# Mutating an antibody Fv against an Agrococcus DUF2470 protein

The target is a DUF2470 domain-containing protein from Agrococcus: MTFRYTDDVIEAVVHHMNGDHGDDQLAIVREHARPDAASATLVTLGADGLGFDVEVPEGPELVTERVTVAWPMPIAERADIRRAVVALMPRENTD

The starting Fv, numbered sequentially along each chain: VH: QVQLVQSGAEVKKPGSSVKVSCKASGGSFSTYIYHWVRQAPGQGLEWIGRIDPMLEYTNYNQKFKGRATITADKSTSTAYMELSSLRSEDTAVYYCARPEEEGSRIFAYWGQGTLVTVSS VL: QIQLTQSPSSLSASVGDRVTITCSASSSSNNLYWYQQKPGKAPKAWIYYISNLQSGVPSRFSGSGSGTDYTLTISSLQPEDFATYYCQQIYLRLATFGGGTKVEIK

Folding the sequences together gives this model.
Amino acid sequence: MTFRYTDDVIEAVVHHMNGDHGDDQLAIVREHARPDAASATLVTLGADGLGFDVEVPEGPELVTERVTVAWPMPIAERADIRRAVVALMPRENTD
Amino acid sequence: QVQLVQSGAEVKKPGSSVKVSCKASGGSFSTYIYHWVRQAPGQGLEWIGRIDPMLEYTNYNQKFKGRATITADKSTSTAYMELSSLRSEDTAVYYCARPEEEGSRIFAYWGQGTLVTVSS
Amino acid sequence: QIQLTQSPSSLSASVGDRVTITCSASSSSNNLYWYQQKPGKAPKAWIYYISNLQSGVPSRFSGSGSGTDYTLTISSLQPEDFATYYCQQIYLRLATFGGGTKVEIK
Repeated sequence: MTFRYTDDVIEAVVHHMNGDHGDDQLAIVREHARPDAASATLVTLGADGLGFDVEVPEGPELVTERVTVAWPMPIAERADIRRAVVALMPRENTD
Repeated sequence: QVQLVQSGAEVKKPGSSVKVSCKASGGSFSTYIYHWVRQAPGQGLEWIGRIDPMLEYTNYNQKFKGRATITADKSTSTAYMELSSLRSEDTAVYYCARPEEEGSRIFAYWGQGTLVTVSS
Repeated sequence: QIQLTQSPSSLSASVGDRVTITCSASSSSNNLYWYQQKPGKAPKAWIYYISNLQSGVPSRFSGSGSGTDYTLTISSLQPEDFATYYCQQIYLRLATFGGGTKVEIK
């Protein structure tokens, strides 16, 4: 049974993560996909995971690439998205 | 208009616990991050922790880990901070605070503060 | 785990003086904020992202800095500016306040 990613779910998660978790998102992208990323903006999510627009160096310039970070767990319900996002967050060394 | 209204002053004995409430109005409760900050008499501000009600995720200042518990009740738009094993140095005004809507992490809105006095 | 050192811890100044308060962080970040607090009241958000004034903050206030060193400056101190000022940094969901700088009448 597959979770359905509606526009409302995607929009809510994207808005929230970009509003408060910008430094977390950059750390997630650096750990799982592009260690050289200068910025990361969440733009979507789906069955494949979290979709980021990422600025990376190309010589003296930054270019934007689409990067997907896979879910660390199966997604069967809305609460799994919450758990998966929390599981991806970098440790603050006080947890 | 955004308001954070906290529960009233408390007098507690050492070794007991206190639970302070912070009722939010003027927005969608679960979309904001709620922080707890305390200030002992004549002292500076000390961050205790925060809750993200959308992610159901809490983070604490290491100093308070194991003693502080921050929760939220979406049905009443209320955040809570509970501090256990109280000592005299826990005497302080306890504030809840939250950022503005999107794009800013500065604590724009503060509750009125709750004085917690710990004495024998 | 950010550490913030504010200096001075207090200062005495006269109306019209230029006042500078410093905040040194153990790591750099654009998530540096300033708050104003008057006795018996909750803090007020004052400056966000190093240099942006909150709505209603007079233009005599400014913030600057880069790397690990940040300043709050009052170009010409007014009577209503006597307060305690706190810097704050946020990193990976953890917030830290500086120790505060009390600005007093000379």

Every structure and binding outcome here comes from computational prediction, not measurement.

1. What happens on changing heavy Met54 to Phe and light Leu92 to Thr? The variant is a better predicted binder and replaces the start as the reference. Heavy Met54 lies against target His16, whereas the larger Phe also covers target Ala12 and Val13. Light Thr92 gives up leucine's packing against target Asp23, Asp24 and Pro90. Wider nonpolar contact at heavy 54 is a plausible explanation, though neither mutation is tested alone.

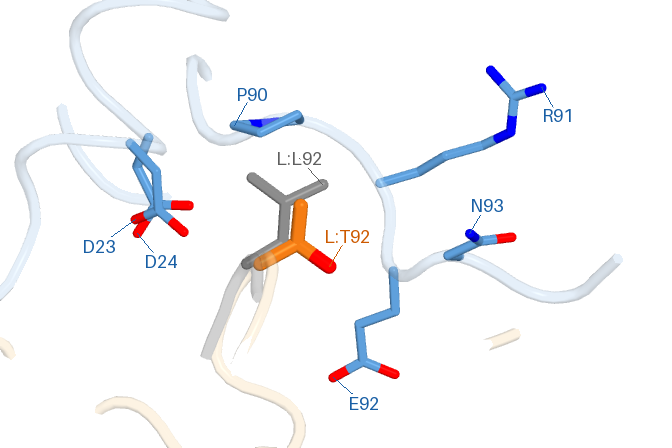
Light Leu92 to Thr, with the old side chain gray, the new one orange, and target residues including Asp23, Asp24 and Pro90 blue. The close-ups each come from a single predicted structure, whose polar contacts are dashed; only those that persist from model to model count as bonds in the text.

2. How do heavy Tyr57 to Lys and heavy Glu102 to Thr fare? They are predicted to be very damaging. In the reference, the tyrosine rests on target Val86 and Met89, and the glutamate hydrogen-bonds to target His15 and His16. The variant cannot be placed reliably, so any penalty from putting charge on that nonpolar patch is an inference.

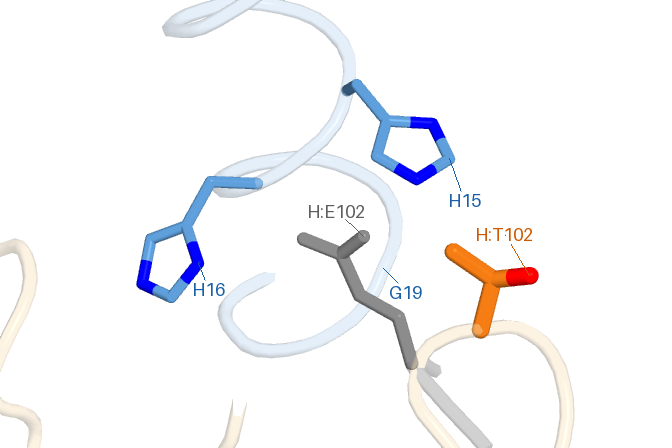
Heavy Glu102 to Thr, with target His15, His16 and Gly19.

3. What about heavy Tyr57 to Arg with light Leu94 to Ile? This pair comes out far behind in the prediction. It replaces side chains touching target Val86, Met89 and Glu92, and yields no trustworthy binding geometry. Positive charge at heavy 57 is again a suspect.

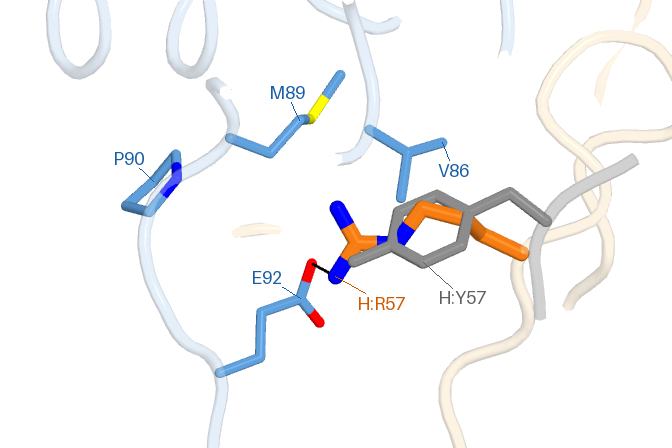
Heavy Tyr57 to Arg, with target Val86, Met89, Pro90 and Glu92.

4. What follows from heavy Thr31 to Leu and light Leu94 to Pro? The result is a poorer predicted binder. Heavy 31 only grazes the target with either side chain, while the proline loses leucine's contact with target Glu92. Heavy Phe54 also slips off target Val13, suggesting a wider shift that new contacts elsewhere do not repay.

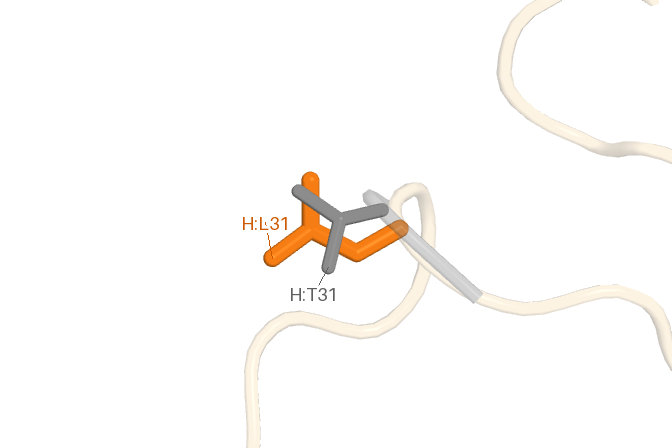
Heavy Thr31 to Leu, with no target residue near enough to draw.

5. How does the design respond to heavy Arg50 to Asn and heavy Glu56 to Lys? It becomes a much poorer predicted binder. Heavy Glu56 forms a salt bridge with target Arg82, and lysine puts a like charge there, probably turning attraction into repulsion. Heavy Asn50 also loses arginine's faint contact with target His21.

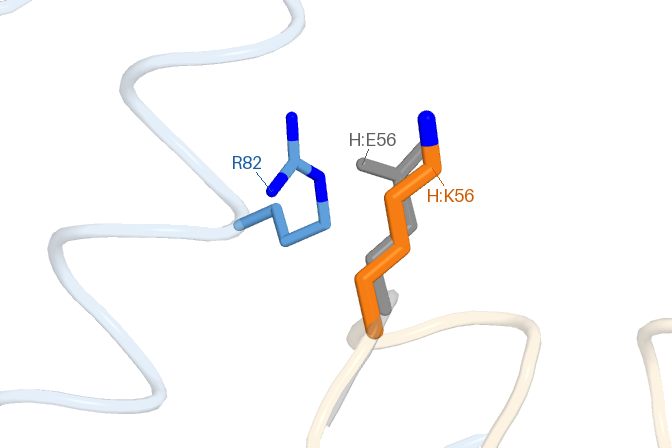
Heavy Glu56 to Lys, beside target Arg82.

6. What do heavy Tyr32 to Lys and heavy Ile33 to Val do? They are predicted to be advantageous, and both enter the reference. Heavy 32 makes no lasting target contact before or after, and the smaller valine keeps isoleucine's contact with target Asp20. The heavy Thr31 backbone gains a hydrogen bond to target His16, while heavy Gly103 loses one to target Gly19. These contacts do not clearly explain the gain.

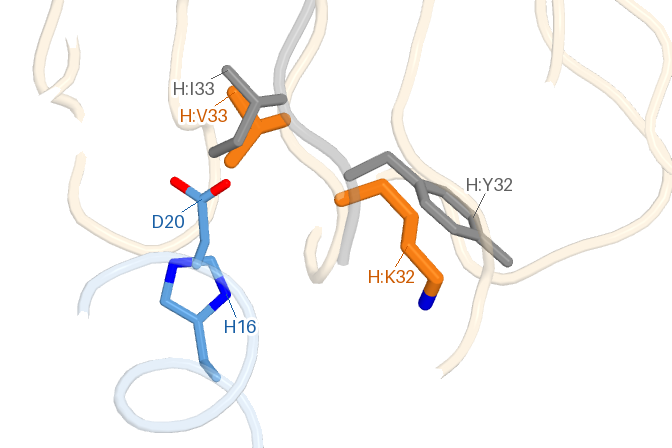
Heavy Ile33 to Val and Tyr32 to Lys, with target His16 and Asp20.

7. Where do heavy Arg105 to Pro and light Ile90 to Leu lead? The variant falls behind in the prediction. The arginine hydrogen-bonds to the backbone of target Asp20 and forms a salt bridge with target Asp23, and proline can do neither. Light 90 merely brushes target Asp23 either way, so the lost arginine is the likelier cause.

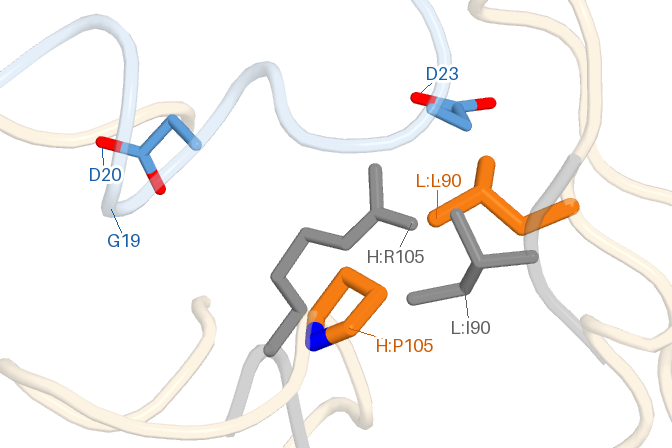
Heavy Arg105 to Pro and light Ile90 to Leu, with target Gly19, Asp20 and Asp23.

8. What is the effect of heavy Leu55 to Phe and light Leu94 to Phe? Together they are predicted to be damaging. Heavy Phe55 keeps leucine's contacts and adds target Val86 and Met89, while light 94 trades target Glu92 for Asp95. However, heavy Glu56 loses its packing against target Arg82, as does heavy Asn59 against target Glu92. The bulkier rings may gain contact at their neighbors' expense.

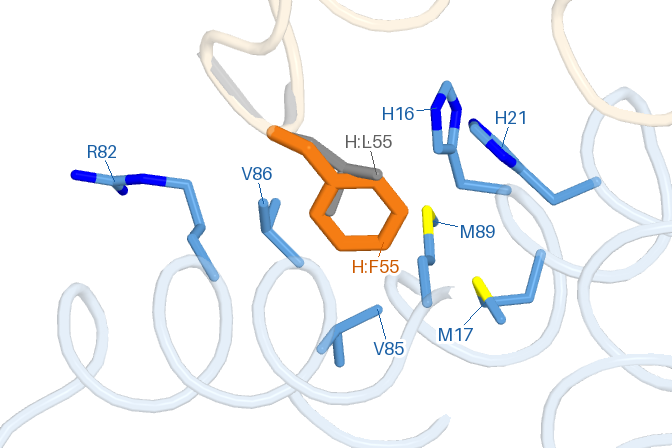
Heavy Leu55 to Phe, among target residues including Met17, His21, Val86 and Met89.

9. How do heavy Phe54 to Arg and light Arg93 to Lys compare with the reference? They give a far poorer predicted binder, with no dependable model of the complex. The first removes the ring covering target Ala12, Val13 and His16. Light Arg93 lies against target His21 and Met89, pairs with target Asp24 and hydrogen-bonds to the target Pro90 backbone. Lysine keeps the charge but may not reproduce that network.

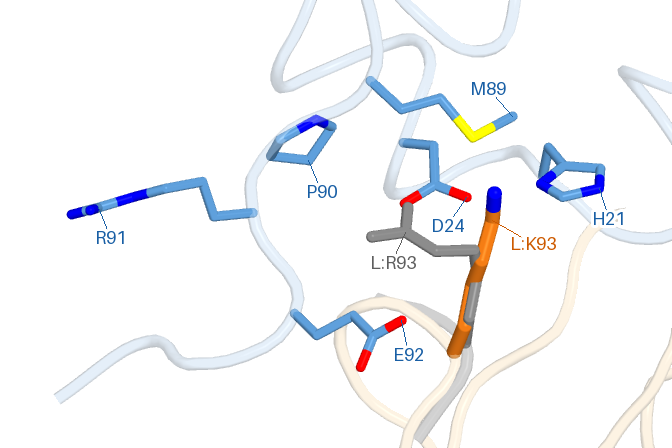
Light Arg93 to Lys, overlaid on the reference pose, near target His21, Asp24, Met89 and Pro90.

10. What comes of heavy Arg50 to Gln with heavy Phe54 to Tyr? The prediction puts this variant far behind. Neutral glutamine loses the salt bridge that heavy Arg50 makes with target Asp20 in the current reference. Tyrosine keeps target His16 but leaves Ala12 and Val13, perhaps because its hydroxyl suits that nonpolar surface poorly.

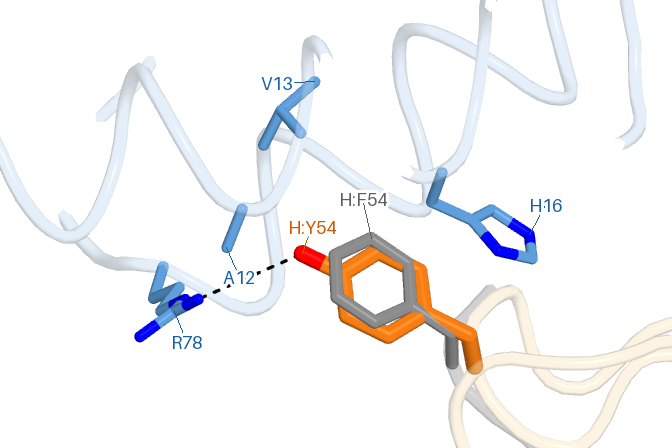
Heavy Phe54 to Tyr, with target Ala12, Val13, His16 and Arg78.

11. What if the mutations are heavy Arg105 to His and light Leu94 to Arg? The variant is a poorer predicted binder. The shorter, mostly neutral histidine only skims target Gly19 and Asp20, losing arginine's hydrogen bond and salt bridge. Light Arg94 gains salt bridges to target Glu92 and Asp95, but these bonds to the target's tail apparently do not compensate.

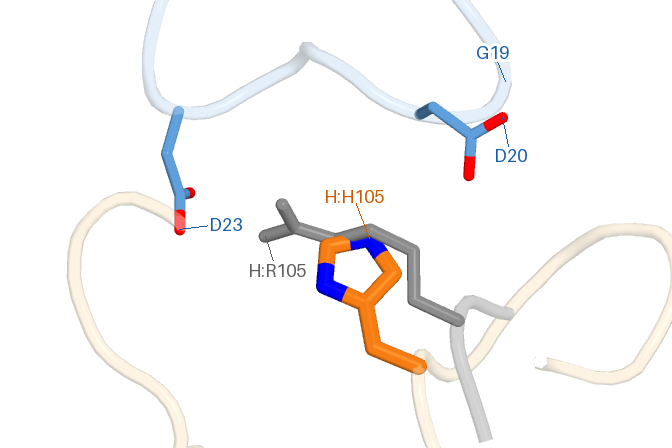
Heavy Arg105 to His, with target Gly19, Asp20 and Asp23.

12. How do heavy Tyr57 to Leu and heavy Glu101 to Asn turn out? They come out ahead in the prediction and join the reference. Heavy Leu57 touches target Val86 and Met89 more lightly than tyrosine does, while heavy Leu55 now reaches that methionine. Heavy Asn101 brushes target His15, Gly19 and Asp20, where glutamate has no stable contact. Either the repacking or the removal of negative charge near an acidic surface could help.

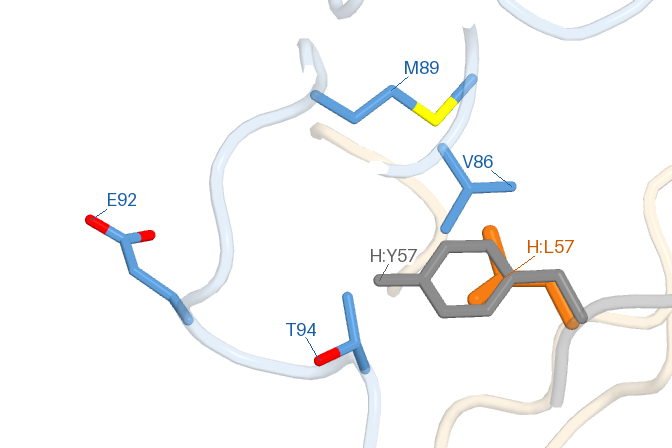
Heavy Tyr57 to Leu, with target Val86, Met89, Glu92 and Thr94.

13. What results from heavy Arg50 to Lys and heavy Phe54 to Ala? The pair is predicted to be severely damaging, and its placement on the target is uncertain. Alanine is presumably too small to span target Ala12, Val13 and His16, and lysine may not preserve arginine's salt bridge to target Asp20.

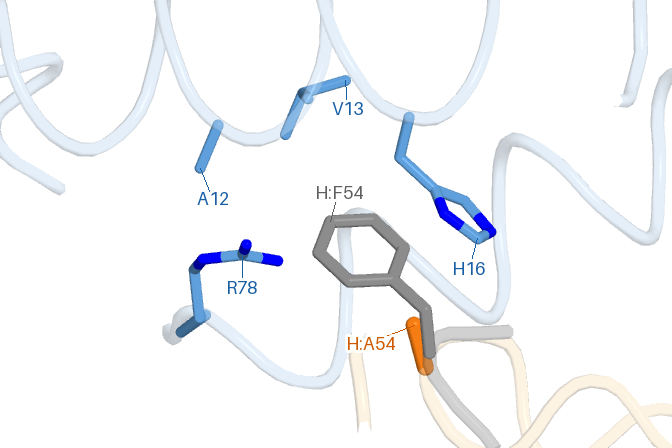
Heavy Phe54 to Ala, with target Ala12, Val13, His16 and Arg78.

14. What about heavy Val33 to Asn alongside heavy Asn59 to His? This is a much poorer predicted binder. Heavy 33 exchanges packing against target Asp20 for a hydrogen bond, and heavy 59 stays in marginal contact with the target's tail. Heavy Arg105 and light Thr92 lose their hydrogen bonds to target Asp20 and Asp23 respectively, so the new bond may come at the cost of an established network.

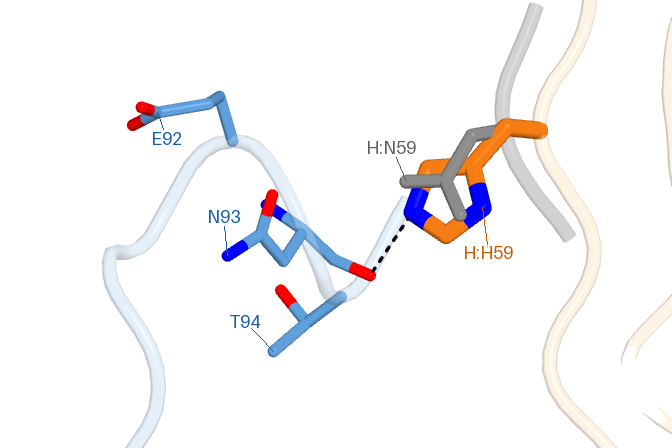
Heavy Asn59 to His, with target Glu92, Asn93 and Thr94.

15. How does a variant with light Ile90 to Arg and light Tyr91 to Lys perform? It lands far behind in the prediction. Both original residues graze target Asp23, yet neither new positive charge forms a salt bridge. The contacts leave the size of the drop unexplained, although the light-chain loop's shape might be disturbed.

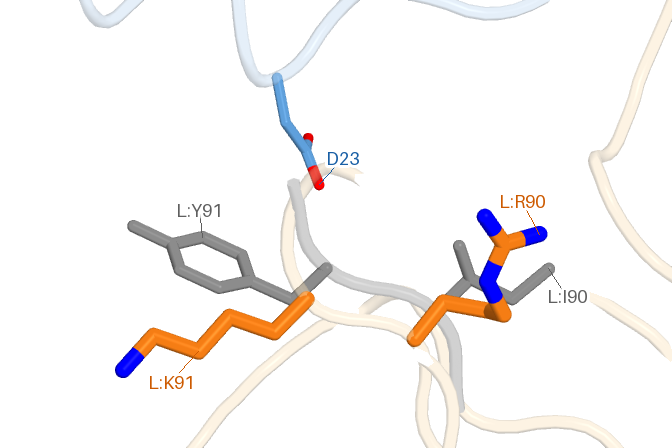
Light Tyr91 to Lys and Ile90 to Arg, with target Asp23.

16. What happens with heavy Phe54 to Ile and light Gln54 to Asp? They are predicted to be strongly damaging. Isoleucine retains target His16 but loses Ala12 and Val13, and heavy Leu55 loses target Met17 and Met89. Light 54 has no persistent target contact in either form, which suggests that the trouble lies at heavy 54, where being hydrophobic may not suffice.

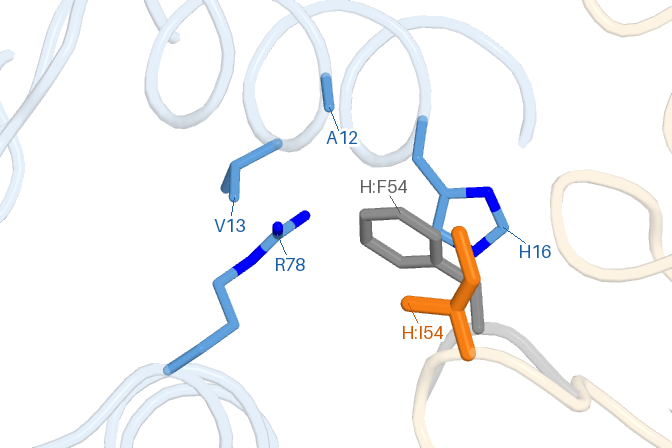
Heavy Phe54 to Ile, with target Ala12, Val13, His16 and Arg78.

17. Where do heavy Phe54 to Asn and light Arg93 to Leu leave the design? It is a far poorer predicted binder, with no reliable pose to inspect. Small, polar asparagine is unlikely to replace the ring against target Ala12, Val13 and His16, and leucine cannot supply arginine's salt bridge to target Asp24.

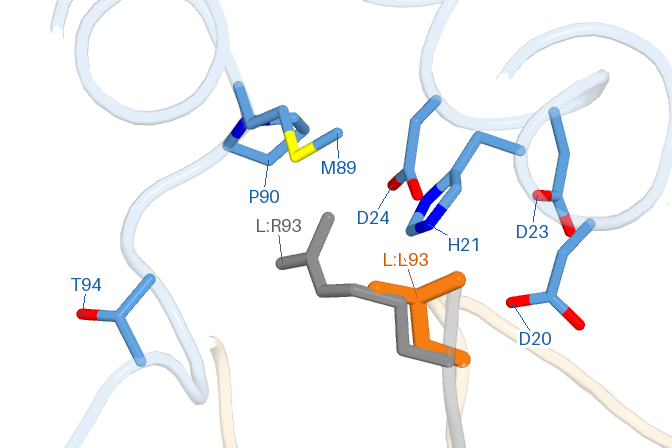
Light Arg93 to Leu, overlaid on the reference pose, near target His21, Asp24, Met89 and Pro90.

The best design is variant 12, a far better predicted binder than the start, with a confidently modelled interface. Its heavy chain carries Tyr32 to Lys, Ile33 to Val, Met54 to Phe, Tyr57 to Leu and Glu101 to Asn, and its light chain carries Leu92 to Thr.

Its sequence is: VH: QVQLVQSGAEVKKPGSSVKVSCKASGGSFSTKVYHWVRQAPGQGLEWIGRIDPFLELTNYNQKFKGRATITADKSTSTAYMELSSLRSEDTAVYYCARPENEGSRIFAYWGQGTLVTVSS VL: QIQLTQSPSSLSASVGDRVTITCSASSSSNNLYWYQQKPGKAPKAWIYYISNLQSGVPSRFSGSGSGTDYTLTISSLQPEDFATYYCQQIYTRLATFGGGTKVEIK

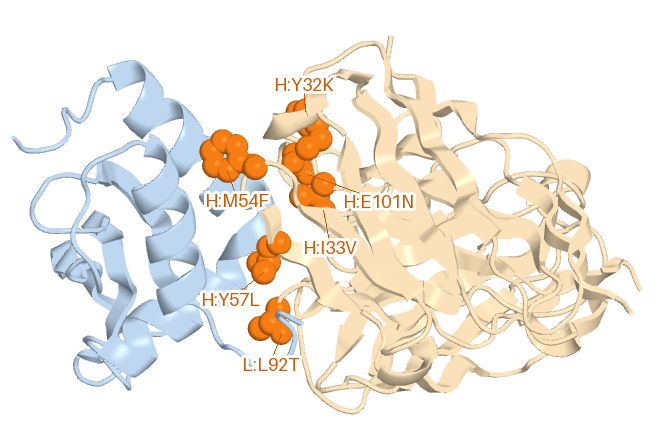
The final complex, with the target pale blue, the binder pale orange and side chains that differ from the start as orange spheres.

Against this target, the predictions favor a fitted nonpolar patch: Phe at heavy 54 over target Ala12, Val13 and His16, Leu at heavy 55 against target Met17, His21 and Met89, and an uncharged residue such as Leu at heavy 57. A small nonpolar side chain suits heavy 33.

Around that patch they favor matched charges, with heavy Arg50, heavy Arg105 and light Arg93 meeting target Asp20, Asp23 and Asp24 respectively, and heavy Glu56 meeting target Arg82. Heavy Asp52, never varied, hydrogen-bonds to target His16 and His21.

The predictions disfavor replacing those arginines or heavy Phe54, adding bulk at heavy 55 and light 94 together, and introducing positive charge at heavy 56, heavy 57 or light 90 and 91. Because every variant pairs two mutations, each preference at a single position remains an inference.